The target was UPF0235 protein Desac_0267.

Target sequence: MEWLLPTRTGYFLRIHVVPGAASNQIMGPHGDRLKIRIAAAPEKGAANKELLNYLAKCLGLPKNRLHLKSGAQDRVKVVEVVGLAPEVQERLQALWPSVSS

Starting minibinder sequence: MKKLSKNYKTWQFLINIIYRIIIEDEKNGGKLSEKELDKIIEELYEIYRKAVKKNMTFDEFKKEVEKFLKKRQ

Computed backbone of the complex, before any changes:
Amino acid sequence: MEWLLPTRTGYFLRIHVVPGAASNQIMGPHGDRLKIRIAAAPEKGAANKELLNYLAKCLGLPKNRLHLKSGAQDRVKVVEVVGLAPEVQERLQALWPSVSS
Amino acid sequence: MKKLSKNYKTWQFLINIIYRIIIEDEKNGGKLSEKELDKIIEELYEIYRKAVKKNMTFDEFKKEVEKFLKKRQ
Repeated sequence: MEWLLPTRTGYFLRIHVVPGAASNQIMGPHGDRLKIRIAAAPEKGAANKELLNYLAKCLGLPKNRLHLKSGAQDRVKVVEVVGLAPEVQERLQALWPSVSS
Repeated sequence: MKKLSKNYKTWQFLINIIYRIIIEDEKNGGKLSEKELDKIIEELYEIYRKAVKKNMTFDEFKKEVEKFLKKRQ
């Protein structure tokens, strides 16, 4: 669950990207990262763009609230979501809700 | 309606504590350095990891976090 970190500027998401997937899908926590399958070619720019688009859609936020903070050339990435706010934090935690059934 | 797991509730509480630490420090003029803040966050995550590994109750976890925060006052 260490994939989400509040910071002074917002939130960091620690992500492991799996490109070349048939569809975008959050696969869940893996180590200290959130594993996400991305429907984009393995080339770096395509997967980065699709990752940010997908996360913005999942969070219901404008794309300009999300920035690739590190890992432009890596599958291991940090995405910044700009702005600390309780409602944004709740949406971020809901990306992978762990519920008992 | 599905109920949240104990470990998810524990994590929610942890994230809310980190949020509060940052906001209160900003209200006080931002006196924590980035290094100090990183250390506090890592120590809180260590408490969380221990709580998960030892299957602590949510109330036990809250007491450990409160104890940690008291030491830093």

All structures and binding effects were computed predictions, not measurements.

In the first trial, predicted binding after S5T, W11S and I18Y deteriorated sharply. In the binder's first helix, W11 had rested against target M1, W3, L4 and Q93, and I18 against target P6, while loop residue S5 had hydrogen-bonded to target S98. The variant could not be placed reliably. Serine probably left a hydrophobic patch uncovered, and tyrosine may have crowded the proline. The starting sequence remained the working design.

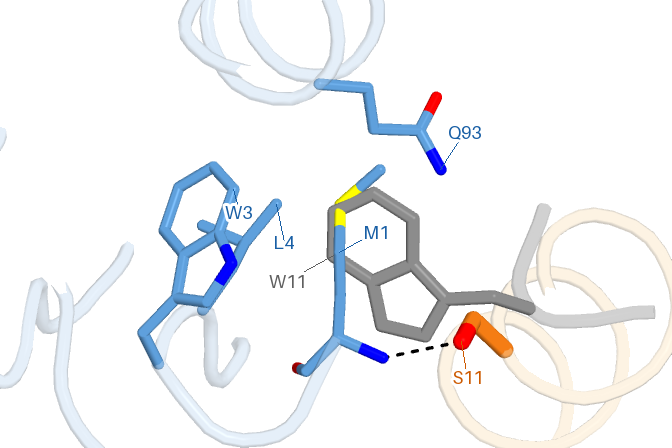
W11S is shown with target M1, W3, L4 and Q93, the old side chain in gray, the new in orange and target residues in blue. Each close-up shows one of several predicted models, with close polar atoms joined by dashes; the text follows the consensus of the predictions, so the two can differ.

Scoring N7E, Q12R and E34D suggested better binding, and all three entered the working design. Binder E7 reached target W96, where asparagine had lacked a steady partner. R12 lay against target Q93 and formed a backbone hydrogen bond to it, whereas glutamine had only grazed it. In the second helix, the shorter D34 preserved the salt bridge to target R8. The new first-helix contacts plausibly outweighed the hydrogen bonds lost between the binder's opening loop and target S98 and S100.

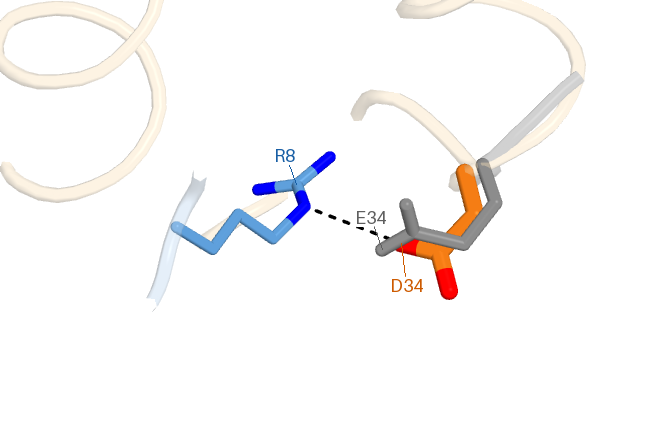
E34D is shown with target R8.

The Y8I, L37P, Y45R variant was predicted to be a much weaker binder and was set aside. Binder Y8 had touched target W96 and hydrogen-bonded to the Q93 backbone; isoleucine, lacking a hydroxyl, met target S98 instead. P37 gave up most of leucine's contact with target R8 and may have strained the second helix, while R45 stayed against target E2.

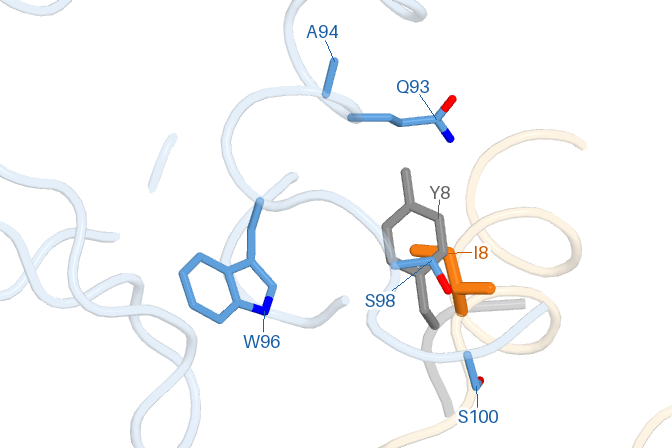
Y8I is shown with target Q93, W96 and S98.

Modelled binding after K2N, W11F and I41V improved, and this variant became the working design. Binder F11 kept tryptophan's contacts with target W3, L4 and W96 and exchanged Q93 for E2, while binder R12 gained a salt bridge to target E90. N2 let go of target V99, and V41 only brushed target L5. The smaller ring may have seated the helix better, although no substitution was tested alone.

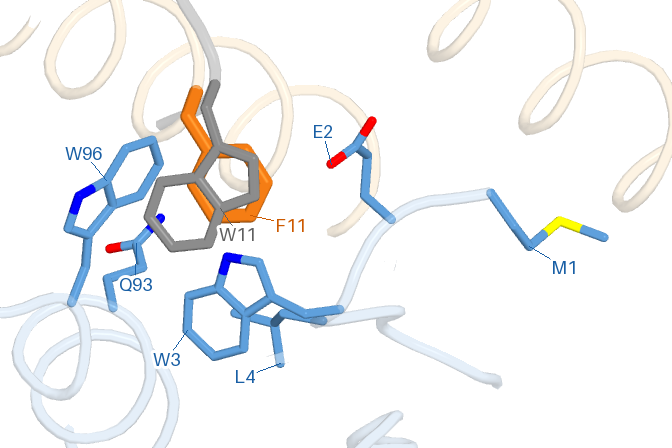
W11F is shown with target E2, W3, L4, Q93 and W96.

Scoring R12P, I15V and N16L suggested far poorer binding, and the working design stood. Binder R12 had engaged target E90 and Q93, I15 had nestled among target L4, P6, Q89 and Q93, and N16 had hydrogen-bonded to target Q89. No dependable arrangement emerged for the variant. Proline probably disturbed the helix carrying these contacts, while valine offered less surface and leucine no polar group.

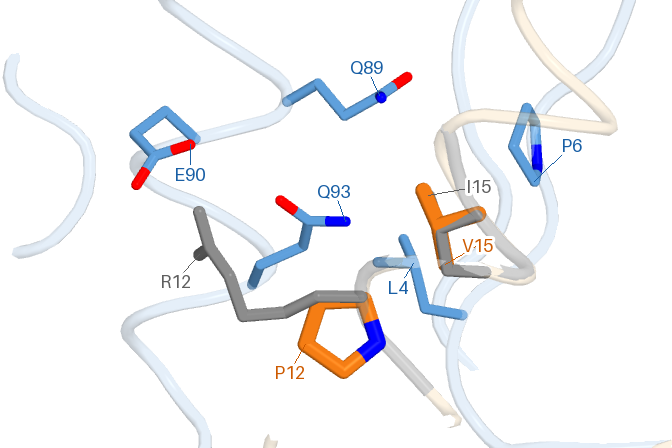
I15V and R12P are laid onto the earlier pose beside target L4, P6, Q89, E90 and Q93.

The F11Y, E26R, E42K variant was computed to bind much more weakly and was dropped. The binder's new tyrosine hydrogen-bonded to the backbone of target L4 but lost the ring's contacts with target W3 and W96. R26 gained a hydrogen bond to the target R8 backbone, and K42 had no steady partner. Satisfying the hydroxyl may have drawn the ring off its hydrophobic seat.

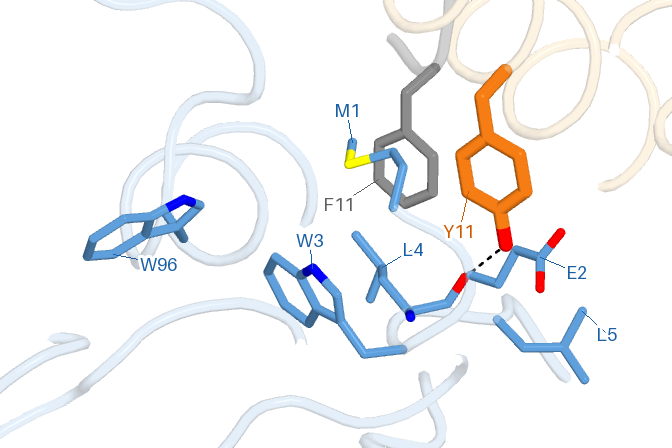
F11Y is shown with target M1, E2, W3, L4 and W96.

Predicted binding after Y8Q and R72L improved, and both were carried forward. Binder Q8 stayed against target W96 and hydrogen-bonded to its backbone, where tyrosine had bonded to that of Q93. Position 72, in the binder's third helix, had no steady target contact before or after. A flexible amide may have suited the target backbone here, but an indirect contribution from L72 could not be excluded.

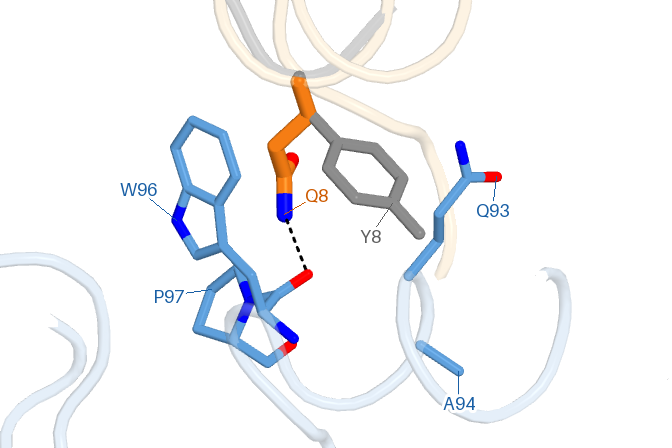
Y8Q is shown with target Q93, A94, W96 and P97.

Scoring I15S, I22V and K31N pointed to much poorer binding, so none was kept. Binder S15 touched target Y11 and Q89 but lost L4, P6 and Q93. I22 had covered target P6, T7, R8 and L84, whereas valine merely skimmed the last two. Binder position 31 stayed clear of the target. The binder shifted, plausibly because two hydrophobic supports had shrunk together.

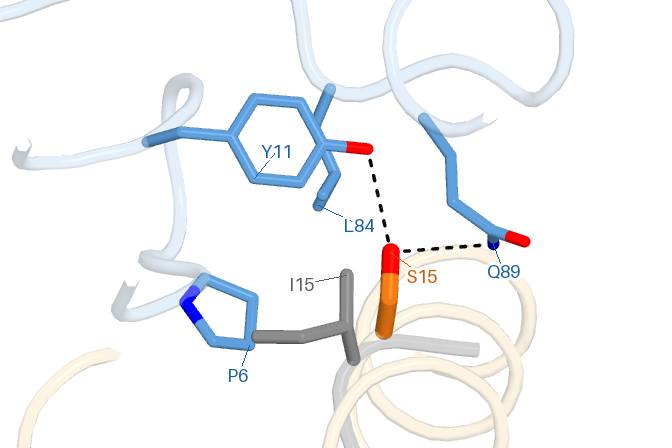
I15S is shown with target P6, Y11, L84 and Q89, the old binder laid onto the new pose.

The I15S, I17T, K31N variant was also expected to be a far weaker binder and was discarded. Although binder I22 was intact, the binder shifted again, and S15 again met only target Y11 and Q89. Since binder positions 17 and 31 made no steady target contact, the loss of isoleucine's nonpolar bulk at 15 was the likeliest cause.

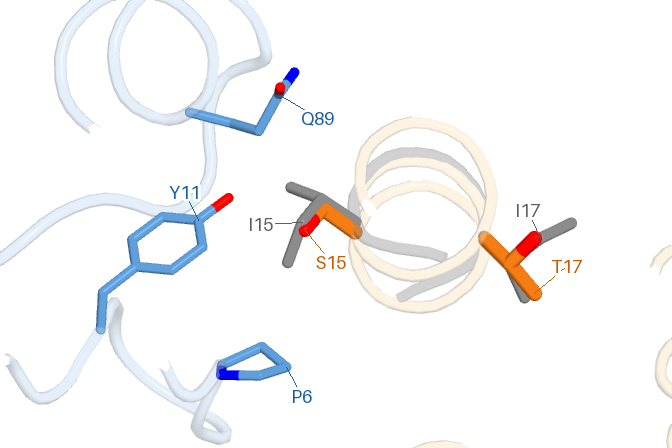
I15S and I17T are shown with target P6, Y11 and Q89, the old binder laid onto the new pose.

Computed binding after F11K, K27R and D34E deteriorated greatly, leaving the working design unchanged. Binder K11 formed a salt bridge with target E2 but abandoned W3, L4 and W96. R27 stayed off the interface, and E34 still paired with target R8. A charge pair was apparently a poor exchange for aromatic packing.

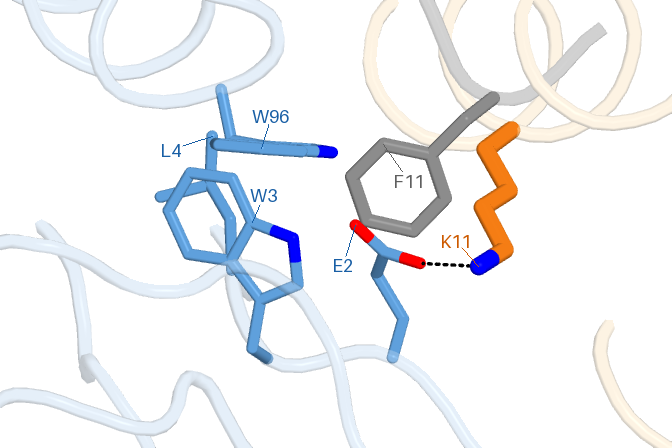
F11K is shown with target E2, W3, L4 and W96.

Scoring N2V, Y19L and E26Q suggested far poorer binding, and they were not adopted. Binder L19 touched target L84, P86 and Q89 just as tyrosine had, V2 remained peripheral, and Q26 gained a hydrogen bond to the target R8 backbone. These contacts did not explain the decline.

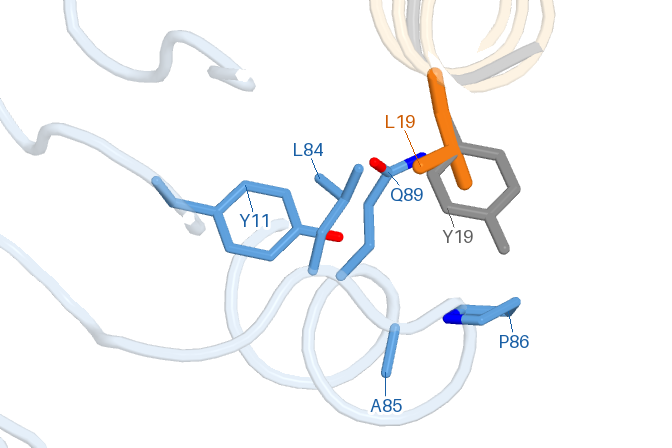
Y19L is shown with target L84, P86 and Q89.

The N16L, I23M, Y48F variant was predicted to be weaker than the working design and was left behind. Leucine could not reproduce the hydrogen bond from binder N16 to target Q89, and M23 held target L84 more loosely than isoleucine had. Either loss could have mattered; binder F48 retained the contact with target E2.

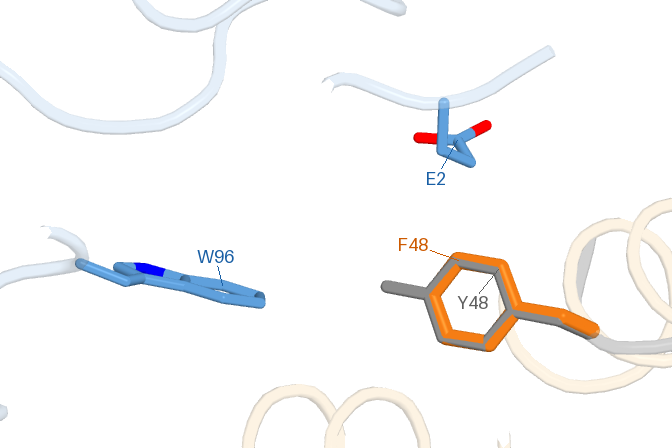
Y48F is shown with target E2 and W96.

Modelled binding after I18E and I22K fell steeply, and neither was retained. Both binder isoleucines had lain against target P6, with I22 also reaching target L84. The variant had no trustworthy placement, probably because charged groups were costly to bury against these nonpolar residues.

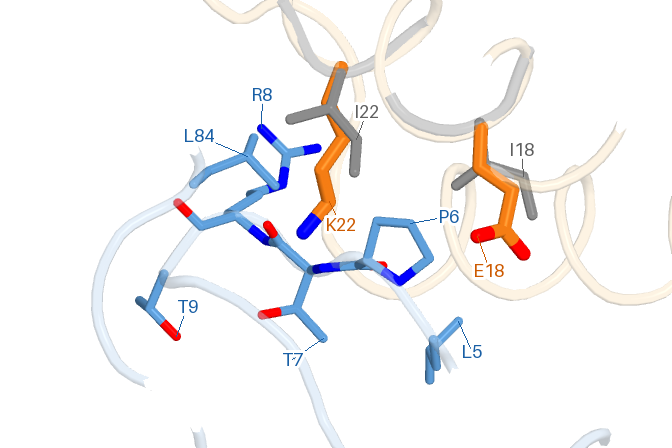
I22K and I18E are laid onto the earlier pose beside target P6, T7, R8 and L84.

Scoring Q8L, F11V and Y19H suggested much poorer binding, and the working design stayed. With no reliable model of this complex, only the old contacts offered clues. Leucine lacked the amide that had likely bonded binder Q8 to target W96, valine was probably too small to span target W3, L4 and W96, and histidine presented a more polar ring to target L84 and P86.

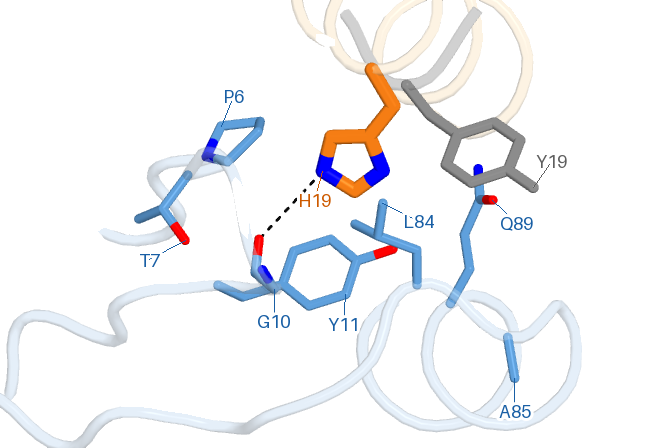
Y19H is shown with target P6, Y11, L84 and Q89.

The I22M, Y48F, R49K variant was modelled as a much weaker binder and was rejected. Binder M22 kept target T7 and R8 but lost P6 and L84, suggesting that shape mattered here as well as hydrophobicity. K49 did not maintain arginine's salt bridge to target E2 despite its equal charge, while F48 still touched that glutamate.

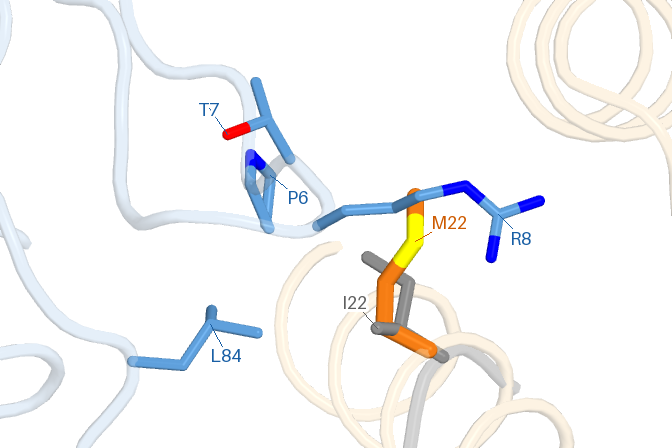
I22M is shown with target P6, T7, R8 and L84.

Predicted binding after E7W, R12Q and I18M deteriorated, and the substitutions were dropped. Binder W7, for all its size, made less contact with target W96 than glutamate had. Q12 stayed against target Q93 without the backbone hydrogen bond, and M18 still met target P6. A looser hold near the start of the first helix was a plausible cause.

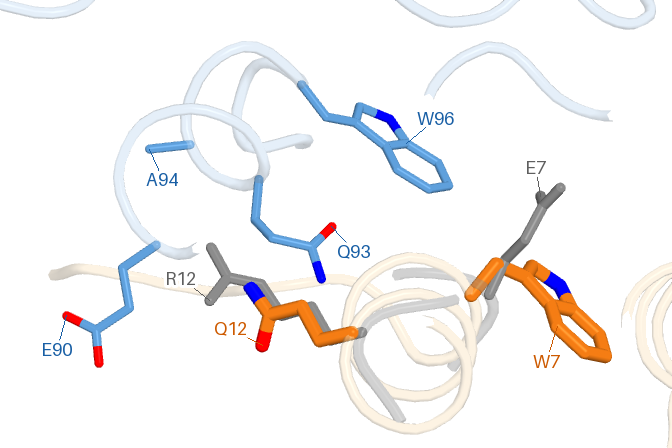
R12Q and E7W are shown with target E90, Q93, A94 and W96.

Scoring N2F, Q8M and Y19F suggested poorer binding, and they too were set aside. Binder M8 remained against target W96 but lost the hydrogen bond to its backbone, perhaps the main cost. F19 kept tyrosine's partners and added target A85, while F2 found no steady contact.

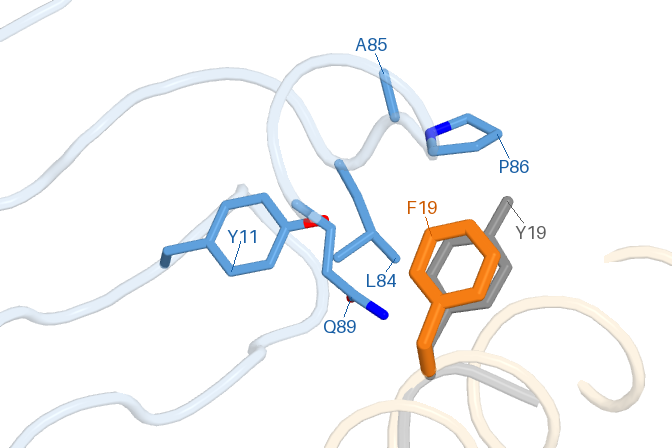
Y19F is shown with target L84, A85, P86 and Q89.

The best design overall was the working design from the seventh trial, carrying K2N, N7E, Y8Q, W11F, Q12R, E34D, I41V and R72L. It was predicted to bind far better than the start, with a confidently modelled interface.

Final sequence: MNKLSKEQKTFRFLINIIYRIIIEDEKNGGKLSDKELDKIVEELYEIYRKAVKKNMTFDEFKKEVEKFLKKLQ

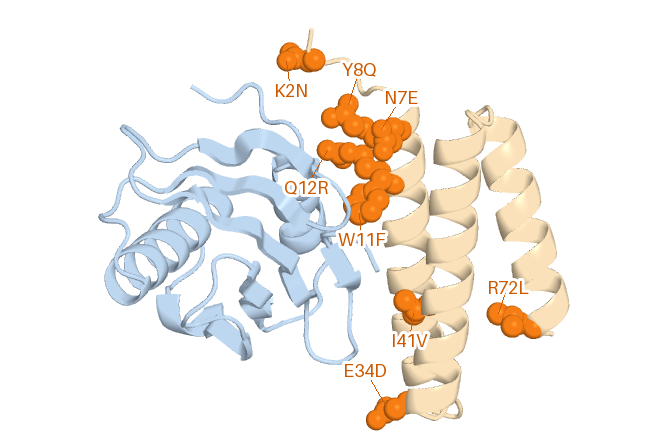
The final complex is shown with the target in pale blue, the binder in pale orange and side chains that differ from the start as orange spheres.

The predictions favored a binder whose first helix presented a closely fitted hydrophobic face: F11 against target W3, L4 and W96, isoleucines at 15, 18 and 22 around target P6, and Y19 and I23 against target L84. Polar binder residues bordered this face, with E7 and Q8 at target W96, R12 at target Q93 and N16 at target Q89. Complementary charges completed the interface, binder D25 and D34 pairing with target R8 and binder R49 with target E2, beside the rings of binder Y45 and Y48. Because substitutions came in groups, individual preferences remained inferences. With that reservation, the predictions disfavored proline within the contacting helices, small, charged or hydroxyl-bearing replacements at position 11, changes to the size, shape or polarity of the isoleucines around target P6, and the loss of hydrogen-bonding side chains at binder positions 8 and 16.